The target is 5-carboxymethyl-2-hydroxymuconate delta-isomerase, a bacterial enzyme from Pseudomonadota. Its site is a largely acidic patch of loops with an adjoining stretch of helix. The binder is an antibody Fv.

Target sequence: MPNVIIEVSHDHLISQPDNLLARVNDTLWQSGNFKLQSDIKSRIYYPNHALVGLTDSGDEAFVMAHFYLMPGRDDATIQSLAQRIADAIKAHLQQFESEVPVGSLQICVNSTTLSANYVKQYVEFK

Starting design: VH: QVQLQQSGPELVKPGVSVKISCKASGYNFTRFRMYWVKQRPGQGLEWIGWIYPKNGKTKYNEKFKGKATLTADTSSSTASMQLSSLTSEDSAVYFCARLRLNPRLYWGQGTSVTVSS VL: DIVLTQSPASLAVSLGQRATISCRASESLQKKRYTTLNWYQQKPGQPPKLLIYRASNLESGIPARFSGSGSRTDFTLTINPVEADDVATYYCQQLDLKTSTFGSGTKLEIK

Co-folded model of the target and the binder:
Amino acid sequence: MPNVIIEVSHDHLISQPDNLLARVNDTLWQSGNFKLQSDIKSRIYYPNHALVGLTDSGDEAFVMAHFYLMPGRDDATIQSLAQRIADAIKAHLQQFESEVPVGSLQICVNSTTLSANYVKQYVEFK
Amino acid sequence: QVQLQQSGPELVKPGVSVKISCKASGYNFTRFRMYWVKQRPGQGLEWIGWIYPKNGKTKYNEKFKGKATLTADTSSSTASMQLSSLTSEDSAVYFCARLRLNPRLYWGQGTSVTVSS
Amino acid sequence: DIVLTQSPASLAVSLGQRATISCRASESLQKKRYTTLNWYQQKPGQPPKLLIYRASNLESGIPARFSGSGSRTDFTLTINPVEADDVATYYCQQLDLKTSTFGSGTKLEIK
């Protein structure tokens, strides 16, 4: 941990998705809250269908980030980390604004603290 | 409600220039690319280029570089295309079309340009 | 640039029957991250009317007798059953965040 799952409503909204993931991982690393860079994992998913509101205006989109971390941090720290993720996504979208064909976009971040039953293993391939 | 209102028909002589306009309403004009498309009588559709009104960035089909110039006036929410050095090959209907999500276009009604000697 | 080849150039179909229109791309559209294949209907004196976007998605307000299928290079518009109101020219379009191209069109007539 941590893990970030980024859902983007439309598959053409994110230019250079590897750069977005790098930016998200970097802001989490630079927070000083994590001890090993390789523990920070992020990915992007696109639904086959998405809708904002009641009708398809063709103008509205969203990004929903699911942020998972181990227990032990206070709420203020978790909120600060979630805000860092939201800010990283916003900065990326503003950097590539001319390539994003959307009138408005919502960035949502939900934080979930895992149980102590989390398991991690390494596999080495020769 | 989104509307794209194009300027009226143009009858022009060869060798001159014409400027046609596309006035947008019902959405944030600056945030969406405006595409321009040519259709000659009885023929298919050709993409001319697009403009991003917020910063004026353009992309042109190579075939139309030097022929078409795209501009946008954000204060009036109006995109314009100037066609230079007109010939009979430029006689067509010209559409503006706004980019939408899931890349799709929302079309204006078209402007007829007739170049006659 | 991507070339879209439509076939047939014209098609005559009896009312109530199936019409099938083909669009072939000169290169795979699956390789272009932000590329869609759209289908339009156009009647004389009108702008193109969007029927299908992203190969198979029906635009709001379009009857379910229109459908799109295909992937990579081979795409199909199906009209079933054909109605009198369907007399028009049909175009495929490739659209991405950089460029756009159109097929040459298919005229549909009623026998």
């Amino acid at each position: 941990m941590p893990n970030v799952i980024i859902e983007v409503s439309h598959d053409h909204l994110i230019s250079q998705p590897d750069n977005l993931l790098a930016r998200v991982n970097d802001t989490l690393w630079q927070s000083g809250n994590f001890k090993l860079q390789s523990d920070i994992k992020s990915r992007i998913y696109y639904p086959n269908h998405a809708l904002v509101g009641l009708t398809d205006s063709g103008d509205e989109a969203f990004v929903m980030a699911h942020f998972y971390l181990m227990p032990g941090r206070d709420d203020a720290t978790i909120q600060s980390l979630a805000q860092r993720i939201a800010d990283a996504i916003k900065a990326h979208l503003q950097q590539f604004e001319s390539e994003v064909p959307v009138g408005s976009l919502q960035i949502c971040v939900n934080s979930t603290t895992l149980s102590a039953n989390y398991v991690k293993q390494y596999v080495e391939f020769k | 409600q989104v509307q794209l209102q194009q300027s009226g028909p143009e009858l022009v002589k060869p060798g001159v220039s014409v400027k046609i306009s596309c006035k947008a309403s019902g959405y944030n004009f600056t945030r969406f690319r405006m595409y321009w498309v040519k259709q000659r009588p009885g023929q298919g559709l050709e993409w001319i280029g697009w403009i991003y009104p917020k910063n004026g960035k353009t992309k042109y089909n190579e075939k139309f570089k030097g022929k078409a110039t795209l501009t946008a006036d954000t204060s009036s929410s109006t995109a314009s295309m100037q066609l230079s050095s007109l010939t009979s090959e430029d006689s067509a209907v010209y559409f503006c079309a706004r980019l939408r999500l899931n890349p799709r276009l929302y079309w204006g009604q078209g402007t007829s340009v007739t170049v006659s000697s | 640039d991507i070339v879209l080849t439509q076939s047939p150039a014209s098609l005559a179909v009896s009312l109530g029957q199936r019409a099938t229109i083909s669009c072939r791309a000169s290169e795979s559209l699956q390789k272009k991250r932000y590329t869609t294949l759209n289908w339009y209907q156009q009647k004389p004196g009108q702008p193109p009317k969007l029927l299908i976007y992203r190969a198979s998605n029906l635009e709001s307000g379009i009857p379910a007798r229109f459908s799109g299928s295909g992937s990579r290079t081979d795409f199909t518009l199906t009209i079933n059953p054909v109605e009198a109101d369907d007399v028009a020219t049909y175009y495929c379009q490739q659209l991405d965040l950089k460029t756009s191209t159109f097929g040459s069109g298919t005229k549909l007539e009623i026998k």

All structures and binding effects here come from computer prediction, with no experiment behind them. Numbering runs sequentially along each chain. Binder residues are marked heavy or light, and unmarked residues are the target's. Each step alters the best design so far, called the template.

Heavy Asn102 hydrogen-bonds through its backbone to His12, and heavy Pro103 rests against the same histidine. What does heavy N102H+P103G do?

The pair is predicted to improve binding and becomes the template. Heavy His102 packs on His10, while heavy Gly103 has no steady contact. Heavy Arg31 and heavy Arg33 gain hydrogen bonds along Glu97 to Val100, although heavy Arg104 loses its salt bridge to Asp56. A more flexible loop may let the binder settle differently.

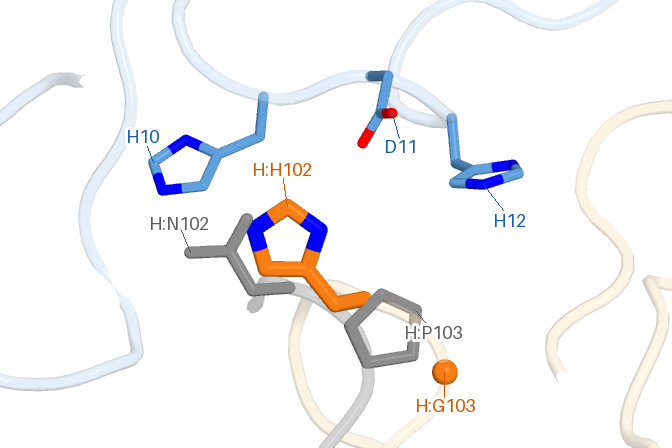
Heavy N102H+P103G beside His10, Asp11 and His12, with old side chains gray, new ones orange and target residues blue. Only one of the repeated predictions is pictured each time, with dashes for its possible hydrogen bonds; some don't hold up in repeat predictions, and the text doesn't count them.

Heavy Tyr52 lies against Glu97 and Ser98, hydrogen-bonding to the glutamate, with which heavy Lys54 forms a salt bridge. How does heavy Y52F+K54R compare?

Predicted binding is improved, and both swaps carry forward. Heavy Phe52 keeps the packing and heavy Arg54 the salt bridge. The tyrosine hydroxyl seems dispensable, and arginine's broad charged group may suit Glu97, but neither swap is tested alone.

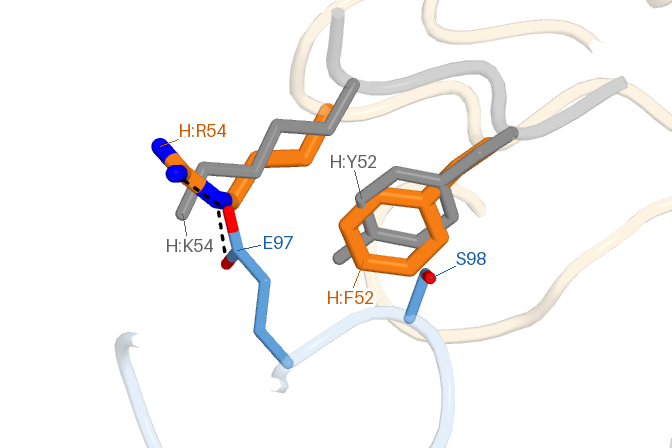
Heavy Y52F+K54R near Glu97 and Ser98.

Heavy Arg31 bonds to the backbone of Val100 and Val102. Heavy Leu101 nestles among His10, His12, Leu13, Asp59 and Val102, and heavy His102 meets both histidines. What follows from heavy R31F+L101E+H102D?

The calculation strongly disfavors it and finds no reliable pose. Phenylalanine cannot supply arginine's side-chain hydrogen bonds, and the new carboxylates are probably unwelcome near Asp59 and Glu60.

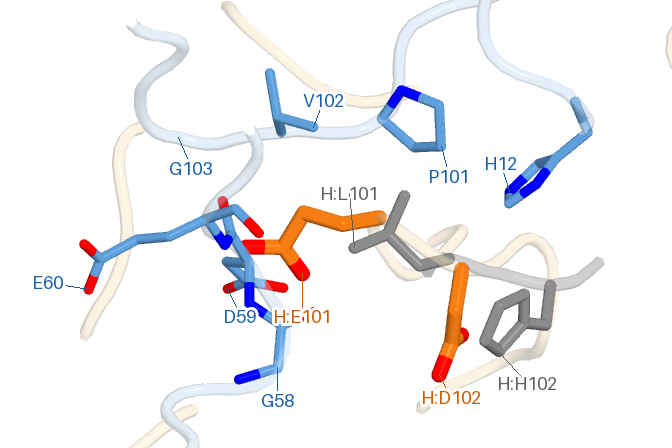
Heavy L101E+H102D overlaid on the template's pose, near His12, Gly58 to Glu60 and Pro101 to Gly103.

Heavy Gly103 only grazes His12, while heavy Asn28 and light Ala55 make no lasting target contact. What about heavy N28T+G103L with light A55G?

This design is superior by the score and takes over as template. Heavy Leu103 now packs on His12 in place of heavy Leu101 and heavy His102, and light Arg33 gains contact with Asp11. Leucine covering the histidine ring is a plausible cause, though the other swaps, still without steady contacts, could help indirectly.

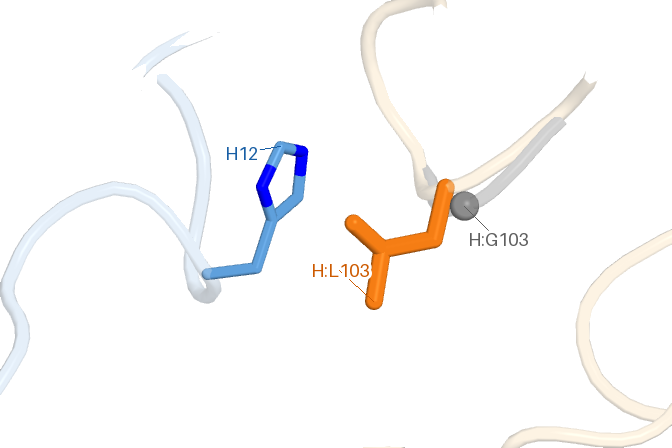
Heavy G103L beside His12.

Heavy Phe52 covers Glu97 and Ser98, and heavy Leu101 touches His10, Leu13, Asp59 and Val102. Where does heavy F52N+L101I lead?

Predicted binding is sharply reduced, with no dependable placement of the binder. Asparagine gives up the ring's broad surface, and isoleucine branches closer to the backbone than leucine. Either could spoil the fit.

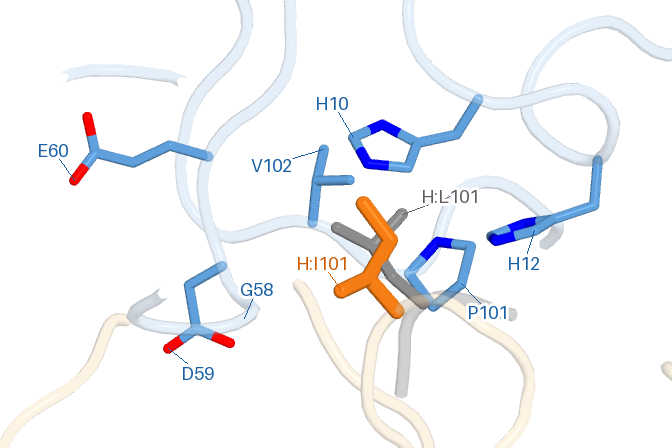
Heavy L101I among His10, His12, Gly58 to Glu60, Pro101 and Val102.

Neither heavy Lys57 nor light Glu59 holds a steady contact with the target. What is the effect of heavy K57E with light E59Q?

Predicted binding is essentially unchanged, so the template stays. Heavy Glu57 gains a hydrogen bond to Ser98, and light Gln59 remains out of contact. An exposed hydrogen bond may do little more than replace one with water.

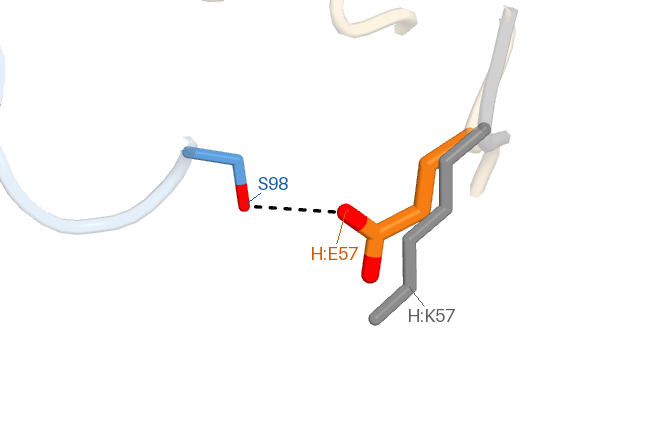
Heavy K57E beside Ser98.

Heavy Leu103 sits on His12, light Arg33 on Asp11 and Tyr46, and light Leu97 on Glu99. How does heavy L103I with light R33Y+L97I fare?

It is far inferior by the score and yields no trustworthy pose. Removing a positive charge beside Asp11 may be costly, as may reshaping the leucines, but the effects cannot be separated.

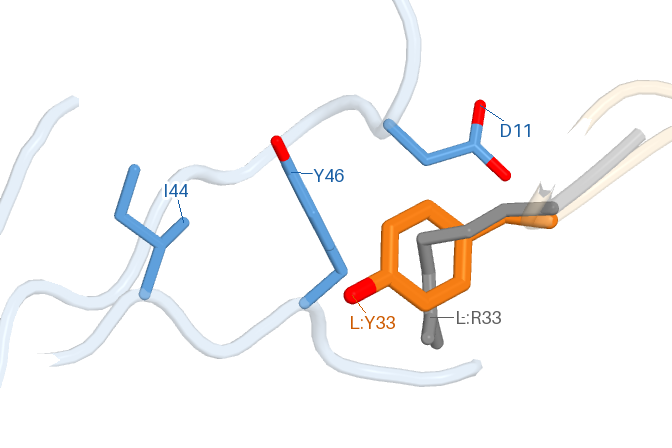
Light R33Y overlaid on the template's pose, near Asp11, Ile44 and Tyr46.

Heavy Arg31 holds the backbone of Val100 and Val102, while heavy Arg54 pairs with Glu97. What happens with heavy R31K+R54I?

The swaps are predicted to impair binding severely. The binder shifts: heavy Lys31 pairs with Glu60 and bonds backbone to backbone with Gly103, against which heavy Ile54 packs. Heavy Lys57 takes up Glu97, but heavy Phe32 leaves Pro101 and Gly103. The arginines probably help hold the binder in register, and the new salt bridges do not appear to compensate.

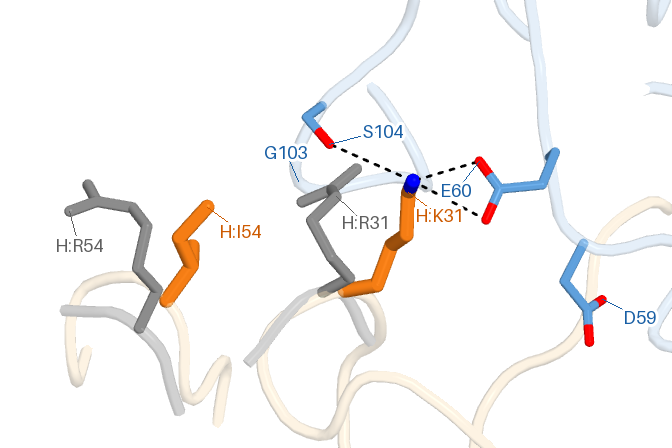
Heavy R31K+R54I near Asp59, Glu60, Gly103 and Ser104, with the old binder overlaid on the new pose.

Heavy Asn55 just brushes Glu97, and heavy Leu101 lies against His10, Leu13, Asp59 and Val102. What comes of heavy N55H+L101I?

Predicted binding is reduced. Heavy His55 packs against Glu97 and hydrogen-bonds to it. Heavy Ile101 keeps His10 and Val102 but trades Leu13 and Asp59 for His12 and Gly58. Both designs carrying this isoleucine fall behind, suggesting that leucine's shape fits better, though each includes another swap.

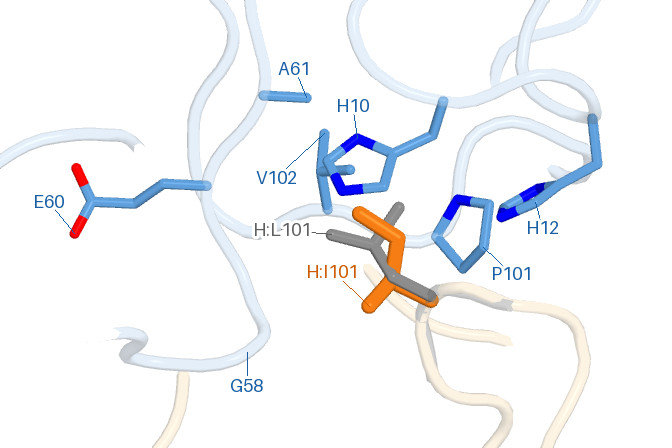
Heavy L101I among His10, His12, Gly58, Glu60, Ala61, Pro101 and Val102.

Heavy Phe52 presses on Glu97 and Ser98, whereas heavy Arg100 has only a glancing contact with Pro101. How does heavy F52I+R100F turn out?

The pair is heavily disfavored by the calculation, and no convincing pose emerges. Isoleucine may be a poor substitute for a flat ring against the helix. Losing heavy Arg100 could also disturb its loop or weaken attraction to the acidic site.

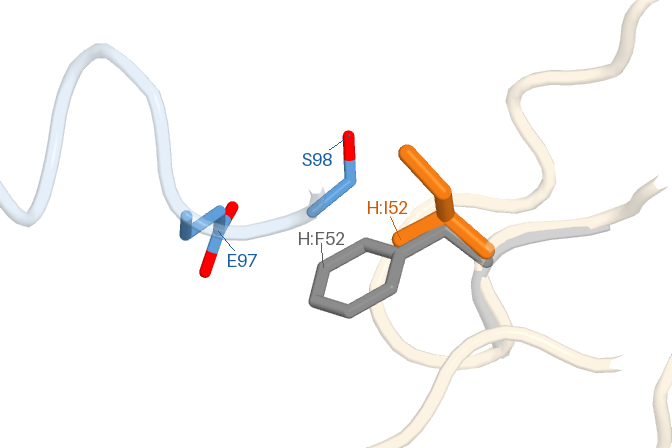
Heavy F52I overlaid on the template's pose, near Glu97 and Ser98.

Heavy Phe32 spans Asp59, Pro101, Val102 and Gly103, and heavy Leu103 covers His12. What does heavy F32H+L103N bring?

Predicted binding is greatly reduced. Heavy His32 no longer reaches Gly103, and heavy Asn103 scarcely meets His12, though its neighbors regain contact there. Heavy Arg33 loses its salt bridge to Glu99, and light Arg33 and light Tyr34 lose Asp11. The more polar side chains probably pack less well, loosening the interface elsewhere.

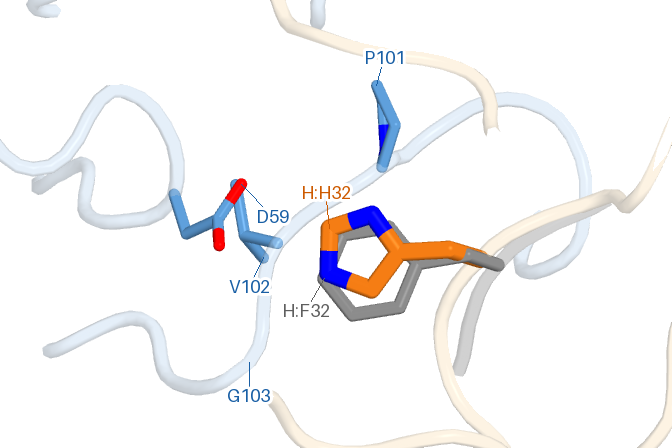
Heavy F32H near Asp59, Pro101, Val102 and Gly103.

With heavy Phe32 again on Asp59 and Pro101 to Gly103, and heavy Leu103 on His12, what about heavy F32W+L103Q?

This pair is much inferior by the score, leaving the pose uncertain. Tryptophan may be too bulky for the space, and glutamine may cover His12 less well than leucine.

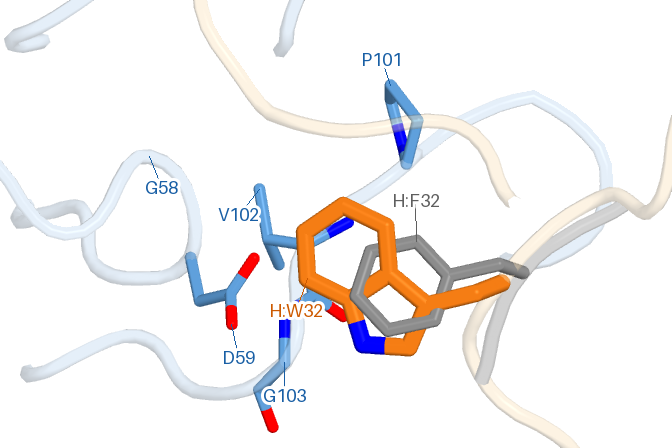
Heavy F32W near Gly58, Asp59 and Pro101 to Gly103.

Heavy Tyr27 skims Asp59, and heavy Arg31 bonds to the backbone of Val100 and Val102. What results from heavy Y27K+R31G?

The calculation disfavors it by a wide margin. Heavy Lys27 finds no steady partner, and heavy Gly31 only grazes Val100, Val102 and Gly103. Heavy Leu101 gains contacts with Gly58 and Glu60, but heavy Arg33 loses side-chain bonds to Ser98 and Glu99. Losing heavy Arg31 as an anchor is a likely cause, though the tyrosine may also support its own loop.

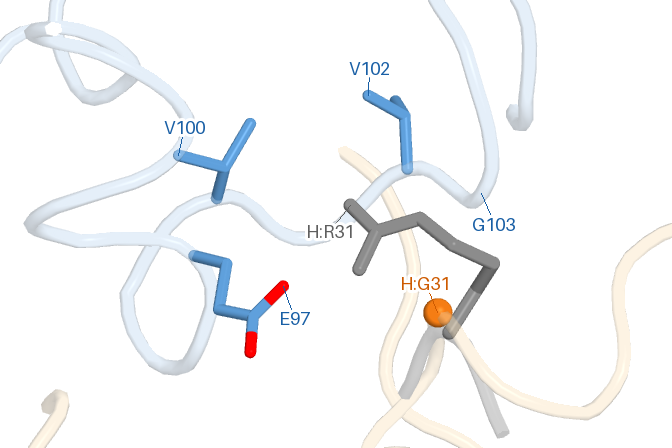
Heavy R31G near Glu97, Val100, Val102 and Gly103.

Heavy Phe52 rests on Glu97 and Ser98, heavy Arg54 pairs with Glu97, and heavy Leu103 lies on His12. How does heavy F52R+R54K+L103Y compare?

It is predicted to impair binding markedly, and no credible pose is found. Heavy Lys54 formed the salt bridge in the starting design, so suspicion falls more on losing the ring at heavy 52 or crowding His12 with tyrosine.

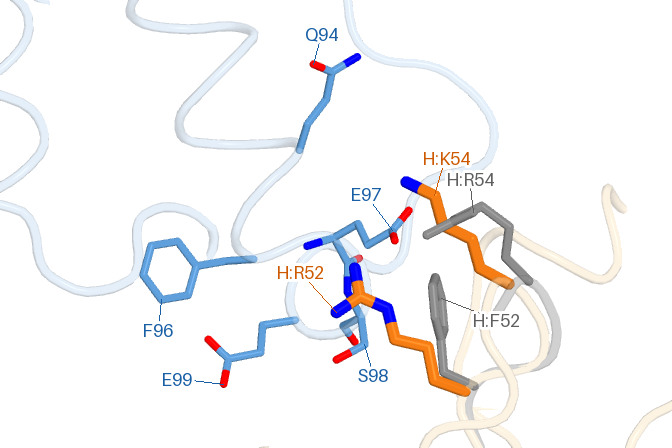
Heavy F52R+R54K overlaid on the template's pose, near Gln94 and Phe96 to Glu99.

The best design overall carries heavy N28T+Y52F+K54R+N102H+P103L and light A55G. It has a confidently modelled interface and is far superior to the start by the score.

Final design: VH: QVQLQQSGPELVKPGVSVKISCKASGYTFTRFRMYWVKQRPGQGLEWIGWIFPRNGKTKYNEKFKGKATLTADTSSSTASMQLSSLTSEDSAVYFCARLRLHLRLYWGQGTSVTVSS VL: DIVLTQSPASLAVSLGQRATISCRASESLQKKRYTTLNWYQQKPGQPPKLLIYRGSNLESGIPARFSGSGSRTDFTLTINPVEADDVATYYCQQLDLKTSTFGSGTKLEIK

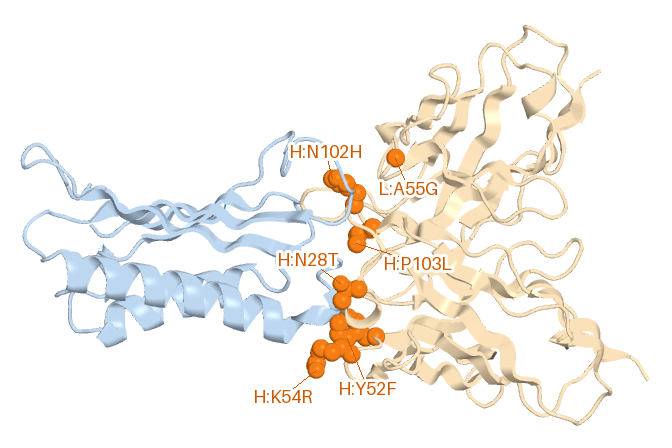
The whole final complex, with the target pale blue, the binder pale orange and side chains that differ from the start as orange spheres.

The predictions favor a binder that meets this target's acids with positive charge: heavy Arg54 at Glu97, heavy Arg33 at Glu99, heavy Arg98 at Asp59 and light Arg54 at Asp11. They also favor arginine at heavy 31, bonding to the backbone of Val100 and Val102.

Between these polar anchors, they favor closely fitted packing. That means phenylalanine at heavy 32 over Pro101 to Gly103, an aromatic ring at heavy 52 against Glu97 and Ser98, and leucine at heavy 101 by Leu13 and Val102. Heavy His102 and heavy Leu103 cover His10 and His12, with light Arg33 and light Tyr34 alongside at Asp11.

The predictions argue against acids at heavy 101 and 102, replacing heavy Arg31, and making the packing residues more polar, bulkier or differently branched. Because every step combines swaps, these preferences for individual positions remain inferences.